Substitutions in a minibinder against a ketosteroid isomerase-like protein

The target is a ketosteroid isomerase-like protein from Armatimonas, possibly one domain of it. The site lies between helices and strands, bordered by loops.

Target sequence: MKNGILVLAALAALVPSARADDAQKAIQAQYDKRSAAAAKKDVDGSVAINAPEFVAIGLKGDKRTTAQIKPQLTQVFASIKSYTITTKITKCVVKGDSATVTTQDAVVVVGKGTQESEATSEDTWIKKGGQWLRTQNKLLTSKIKSNKPGN

Starting 63-residue minibinder: MKLSDKVRAKLKKNPDGSYDSELESDDITEMLKVGLRINETGDTDEDAAIVVQIFTRLLHELM

Co-folded model of the target and the binder:
């Protein structure tokens, strides 16, 4: 069984690499779906990528569930003119049906002024029933890039 | 409607015009109410600019 096990281990190593590319593409598609929903101020669509157990962890370690996020997001969306988020994956580590992803967000908020900002996060994901769902967001950085007053 | 003195005392304006803050949960609730009122009335005062900046940081935490 020694030679058969070694061959399977080698093939498994190649398969994880190809599987990682597929997982990253699928996870990016979930981020793109969120971006499209957020641009429409669609609260339900914006959190649809979250698993039921999802927890967001802020810069100070404060935690929010999706149920806590939704009413705040609803009020923020009602208070601004427009919102754009573009999410790019900068690192993706896949282990079976789990993944850890590092992201960079480019954000534009328009209200009584325009703010450009950036954020980075470490997210965890799980594949359930053929669908990747986000289980944790840990915000790593939050930086305002520009602030243009309204008028 | 204006931000309370309590919330204003927790804001620090930086030279580039941005704000740093140490807001608690009930402060965020106030900011949300003020933001809704400002958007409905079309006001363009300093409080509106503060609201947009704080909401940008909050959105980083919510998304």
């Amino acid at each position: 069984m020694k030679n058969g096990i070694l061959v399977l281990a080698a093939l498994a190593a190649l398969v994880p690499s190809a599987r990682a590319d597929d997982a990253q593409k699928a996870i990016q598609a979930q981020y793109d779906k969120r971006s499209a929903a957020a641009a429409k101020k669609d609260v339900d669509g914006s959190v649809a990528i979250n698993a039921p157990e999802f927890v967001a962890i802020g810069l100070k370690g404060d935690k929010r569930t999706t149920a806590q996020i939704k009413p705040q997001l609803t009020q923020v969306f009602a208070s601004i003119k427009s919102y754009t988020i573009t999410t790019k994956i900068t690192k993706c580590v896949v282990k079976g049906d789990s993944a850890t992803v590092t992201t960079q967000d480019a954000v534009v908020v328009v209200g009584k002024g325009t703010q450009e900002s950036e954020a980075t996060s470490e997210d965890t994901w799980i594949k359930k029933g053929g669908q990747w769902l986000r289980t944790q967001n840990k915000l790593l950085t939050s930086k305002i890039k520009s602030n243009k007053p309204g008028n | 409607m204006k931000l309370s003195d309590k919330v204003r005392a927790k804001l620090k304006k930086n030279p580039d015009g941005s704000y740093d803050s140490e807001l608690e949960s009930d402060d965020i609730t106030e900011m949300l109410k003020v933001g809704l009122r400002i958007n409905e009335t079309g006001d363009t005062d300093e409080d509106a600019a503060i609201v947009v900046q704080i909401f940008t940081r909050l959105l980083h935490e919510l998304m």

All structures and binding effects here are computed rather than measured. Initially, the binder's first helix lies along target Q75 to S79, while its second spans target V76, Y83, V109 and I144. Each mutant is compared with the parent sequence, the best design up to that point.

Predicted affinity following Q53M turns out higher. In the binder's second helix, glutamine lies against target Q115 and N147; methionine keeps Q115 and trades N147 for I144. A flexible nonpolar chain plausibly suits that isoleucine, although the pose also shifts. Q53M joins the parent sequence.

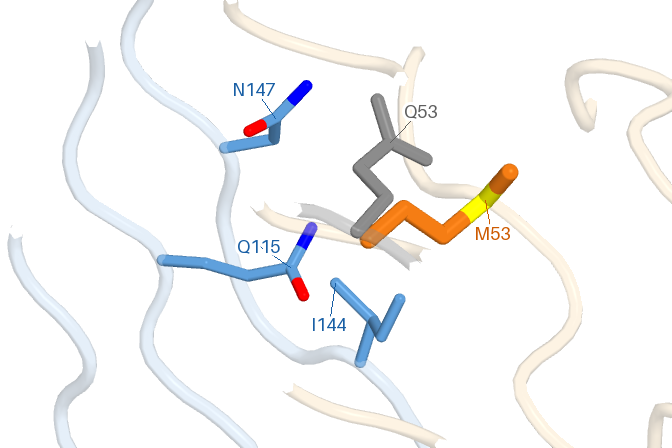
Q53M with target Q115, I144 and N147, showing the old side chain in gray, the new in orange and target residues in blue. Only one of the repeated predictions is pictured each time, with dashes for its possible hydrogen bonds; the text counts only contacts that most of the models share.

If E22L/L32E/L58A is made, the binder is expected to bind much worse. No reliable pose emerges. Binder E22 has no lasting target contact, but L32 rests on target Q72 and Q75, and L58 on V76. Charging one leucine site and shortening the other may weaken this helix-to-helix packing.

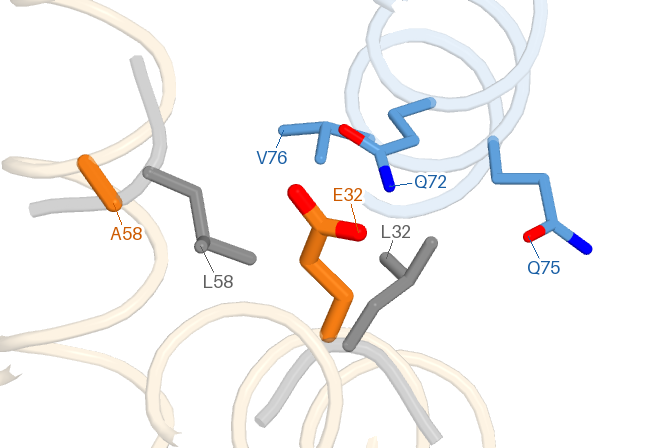
L32E and L58A overlaid on the earlier pose, with target Q72, Q75 and V76.

Judged against the parent sequence, T29D confers essentially no change in predicted binding. The first-helix threonine only grazes target Q72, whereas aspartate hydrogen-bonds to it. The new bond brings no evident benefit, and the substitution is not kept.

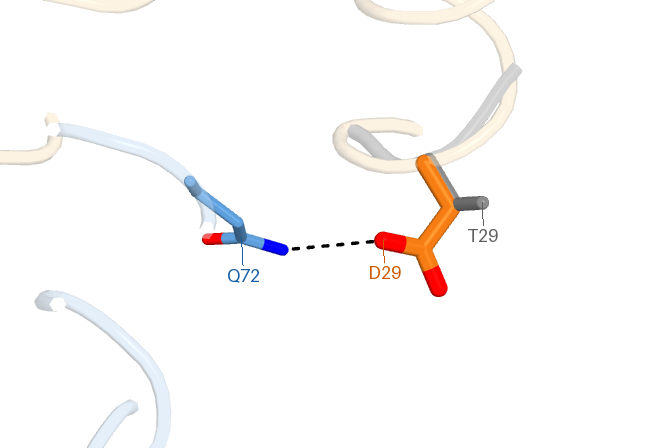
T29D with target Q72.

G35A is computed to be unfavorable for binding. Neither residue at this first-helix position consistently touches the target, so the contacts offer no explanation. The added methyl might crowd the binder's own core.

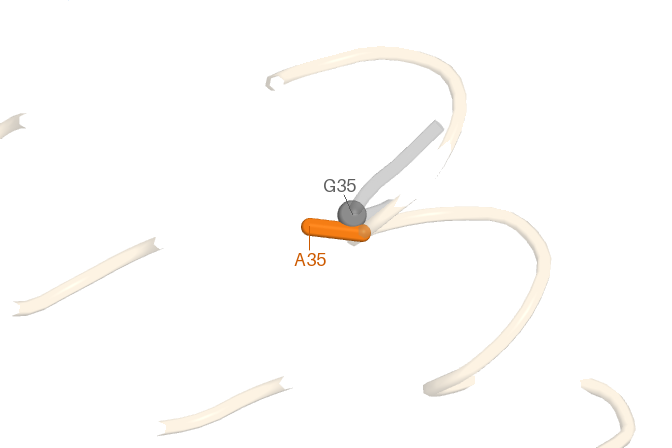
G35A, with no target residue close enough to draw.

Modelled affinity following I28W/L59I is much lower. Binder I28 sits against target R64 and Q72, which tryptophan hardly reaches. In the second helix, I59 retains target V76 and Y83 but loses F77. The pose moves, and hydrogen bonds from the binder's 39 and 42 backbone to target K112 disappear. Either change in shape could be responsible.

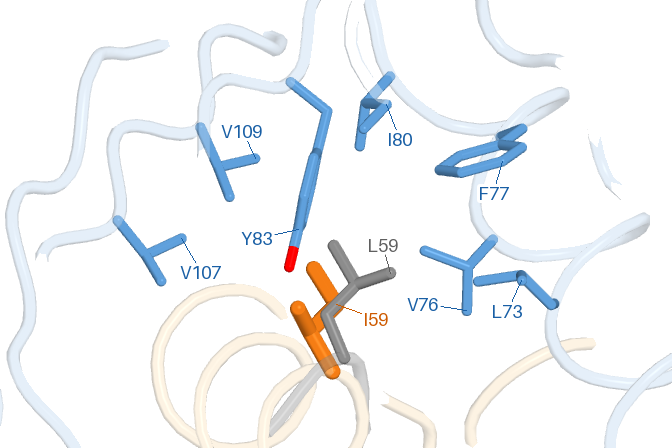
L59I with target residues including V76, F77 and Y83.

With K10S/D27S/L62M, the binder is predicted to bind better. Binder positions 10 and 27 make no stable target contact before or after. At the end of the second helix, methionine keeps leucine's contacts with target I69, Q72 and L73 and adds V76. Its longer reach may suit this largely nonpolar patch, but the serines could also contribute. All three enter the parent sequence.

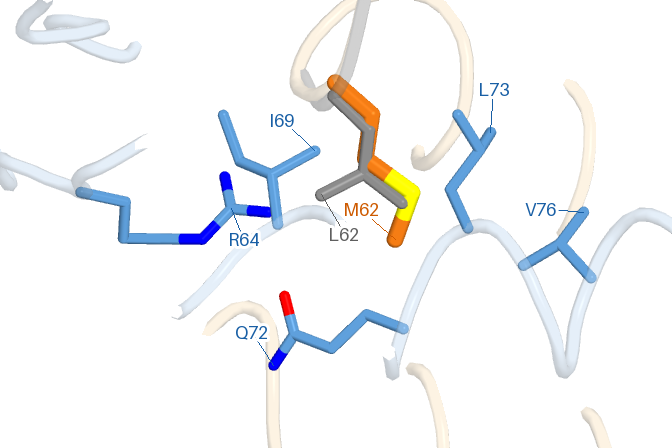
L62M with target R64, I69, Q72, L73 and V76.

Relative to the new parent sequence, S25N/L36D/E61P sharply diminishes predicted binding. The complex has no dependable pose. In the parent, binder S25 brushes target K60, L36 rests on Q75, and E61 meets L139 near the like-charged D62. Aspartate replaces a nonpolar packing surface with charge, and proline may distort the second helix; their effects cannot be separated.

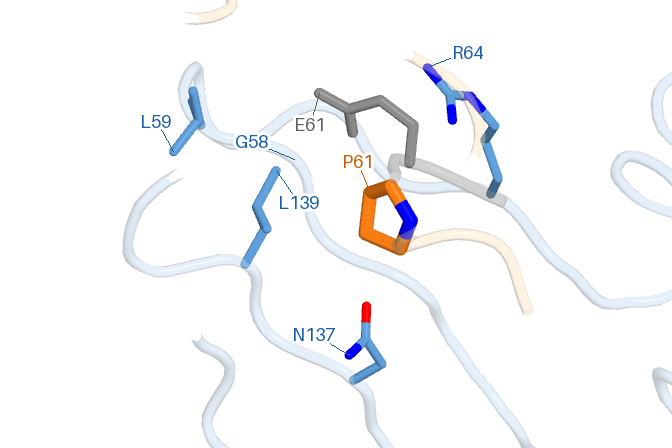
E61P with target G58, L59, R64, N137 and L139.

M53N/E61R is strongly unfavorable for modelled binding. Again the binder cannot be placed with confidence. Asparagine is shorter and more polar than the methionine that reaches target I144. Arginine at 61 might complement target D62, but it could also repel the nearby R64.

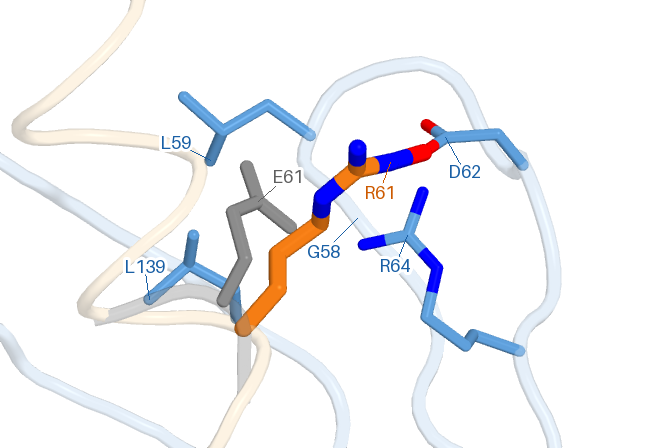
E61R with target G58, L59, D62, R64 and L139.

Computed affinity after L32I/V52F/L58N is far lower. Binder I32 keeps target Q72 but loses Q75, and N58 gives up leucine's light touch on V76. Valine at 52 fits against target V109, G113 and Q115; phenylalanine extends this across V110, G111 and K112. The broader contact does not rescue the mutant, perhaps because the ring is too bulky or because packing against the target helix suffers.

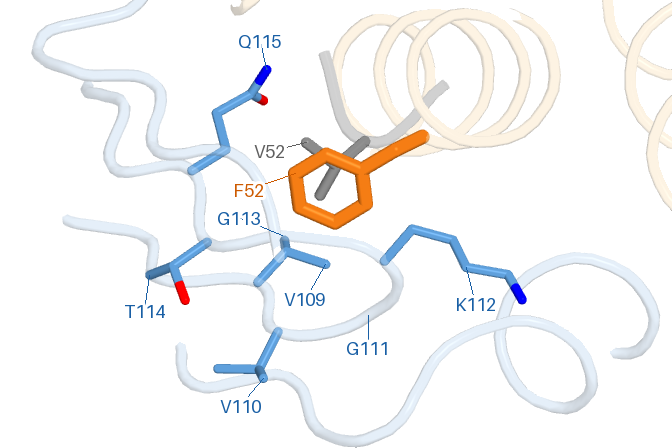
V52F with target V109 through Q115.

If L23Y/V52E/M63Q is introduced, the binder is expected to bind worse. Binder position 23 stays without a regular target contact. E52 hydrogen-bonds to the backbone of target K112 and G113 but leaves V109. Terminal Q63 keeps the backbone bonds to target R34 and R134, adds a bond to R34 and touches I85, while losing S46 and L73. The polar gains may not repay the lost nonpolar packing.

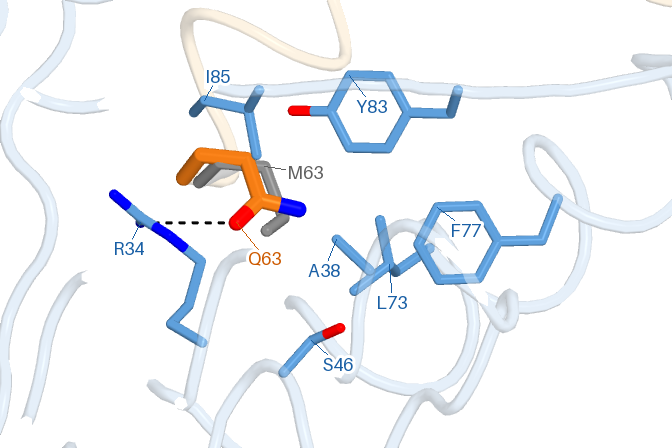
M63Q with target residues including R34, S46, L73, Y83 and I85.

Against the parent sequence, L32M leaves predicted binding about the same. Methionine preserves the contacts with target Q72 and Q75 and adds V76, while binder T29 loses its bond to Q72. Either nonpolar chain appears adequate, and leucine stays.

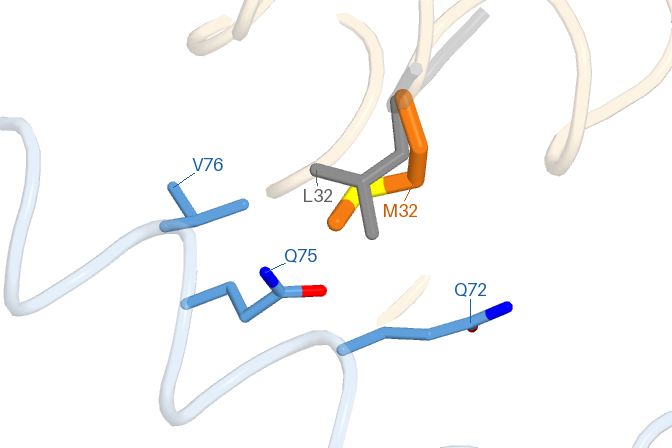
L32M with target Q72, Q75 and V76.

N39L is modelled as highly unfavorable for binding. In the first helix, the backbone of N39 hydrogen-bonds to target K112; with leucine, it pairs with the G113 backbone instead. The pose shifts, separating binder A48 from target K112 and binder V52 from target V109. Asparagine may help position the binder against this loop, though a backbone contact alone does not explain the side-chain preference.

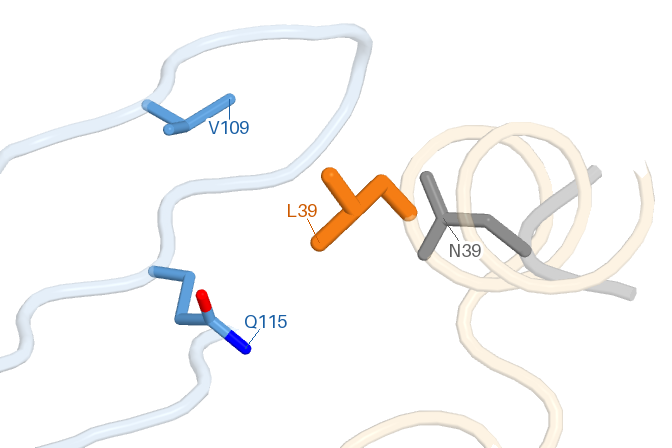
N39L with target V109 and Q115, the old binder overlaid on the new pose.

Predicted affinity following T29K/N39H/E61Y comes out lower. Lysine loses threonine's bond to target Q72 and only skims Q72 and the like-charged R64. H39 contacts target S79 in place of the K112 bond, and Y61 lies on target G58 rather than L139. Replacing N39 may matter again, but it is not isolated here.

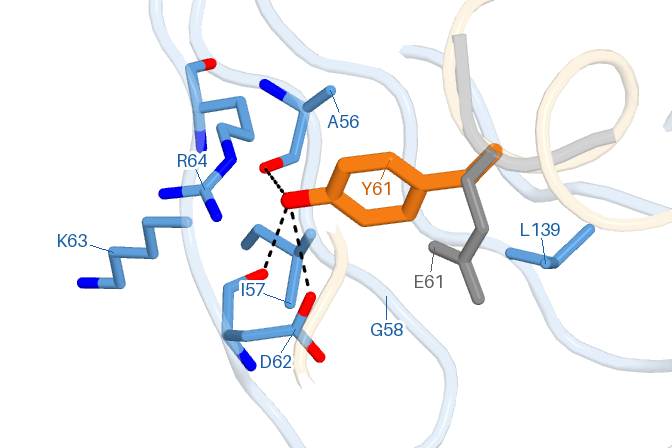
E61Y with target residues including G58, D62, R64 and L139.

With E22P, the binder is expected to bind about equally well. Neither side chain at this strand position holds a target contact, consistent with little role in recognition. Glutamate is retained.

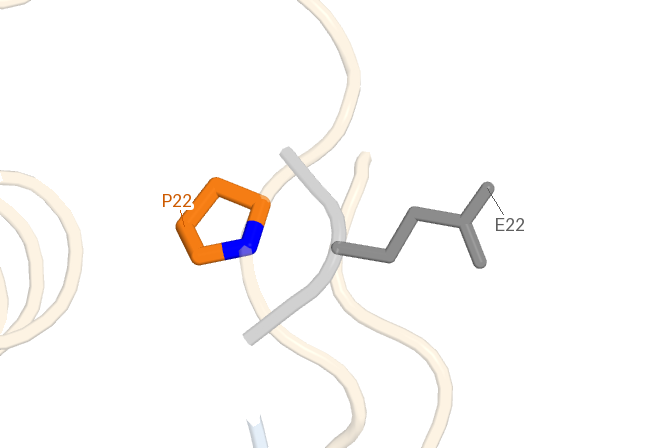
E22P, the old binder overlaid on the new pose, with no target residue close enough to draw.

Compared with the parent sequence, L59V confers little change in computed binding. The smaller side chain keeps target Y83 but releases V76 and F77. Elsewhere, binder A48 and A49 gain contacts with target P149 and N147, possibly compensating. Leucine stays, but this tolerance suggests that losing F77 need not explain the I28W/L59I result.

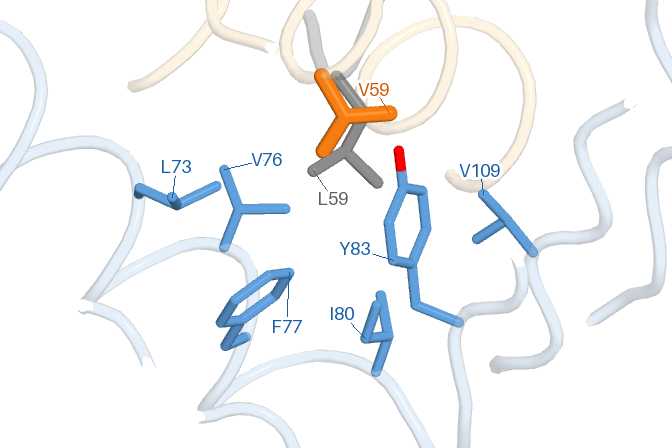
L59V with target residues including V76, F77 and Y83.

A9V/T29D is strongly favorable for predicted binding. Strand position 9 has no persistent target contact with either residue, and D29 bonds to target Q72 as T29 does in this parent. Binder S21 gains a hydrogen bond to target N147, while binder D26 and A48 reach target K60 and P149. T29D alone was neutral on an earlier parent, so valine may adjust the binder's fold, or the effect may depend on the combination. Both are kept.

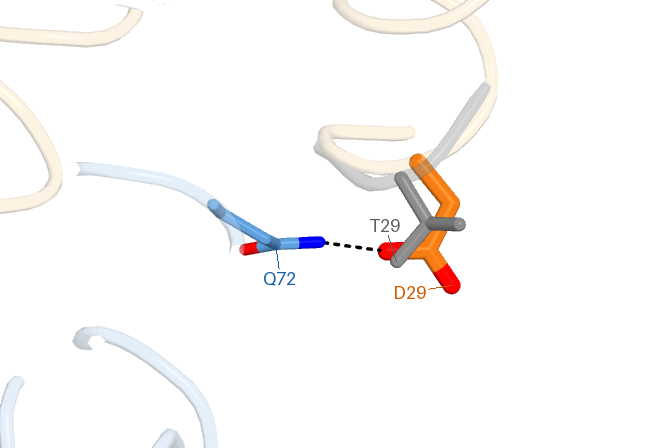
T29D with target Q72.

The best design carries A9V/K10S/D27S/T29D/Q53M/L62M and is predicted to bind far better than the start, with a confidently modelled interface.

Final sequence: MKLSDKVRVSLKKNPDGSYDSELESDSIDEMLKVGLRINETGDTDEDAAIVVMIFTRLLHEMM

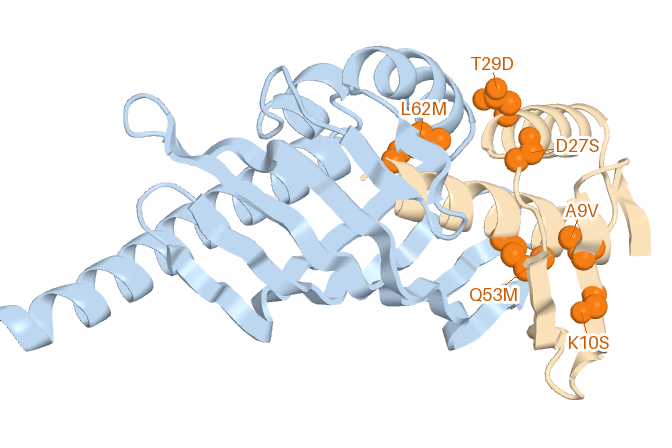
The final complex, with the target pale blue, the binder pale orange and side chains changed from the start as orange spheres.

The predictions favor an interface carried by the binder's second helix and C-terminus, mainly through nonpolar side chains. Methionine at 53 against target I144 is the one isolated improvement. The best design also has methionines at 62 and 63 against target L73 and its neighbors, a compact valine at 52 on target V109, and F55 and L58 on target V76. Position 59 accepts leucine or valine against target Y83, and position 32 accepts leucine or methionine against target Q72 and Q75.

Polar contacts surround this packing: binder H60 with target S117, D29 with Q72, and the backbone of 63 with R34 and R134. The predictions favor keeping binder G35 and N39, where single substitutions hurt. They also caution against charged or polar replacements at 32, 36, 52, 53, 58 and 63, aromatic bulk at 28 or 52, and replacing E61, although that evidence comes only from combined substitutions. An extra contact or hydrogen bond does not by itself ensure better predicted binding.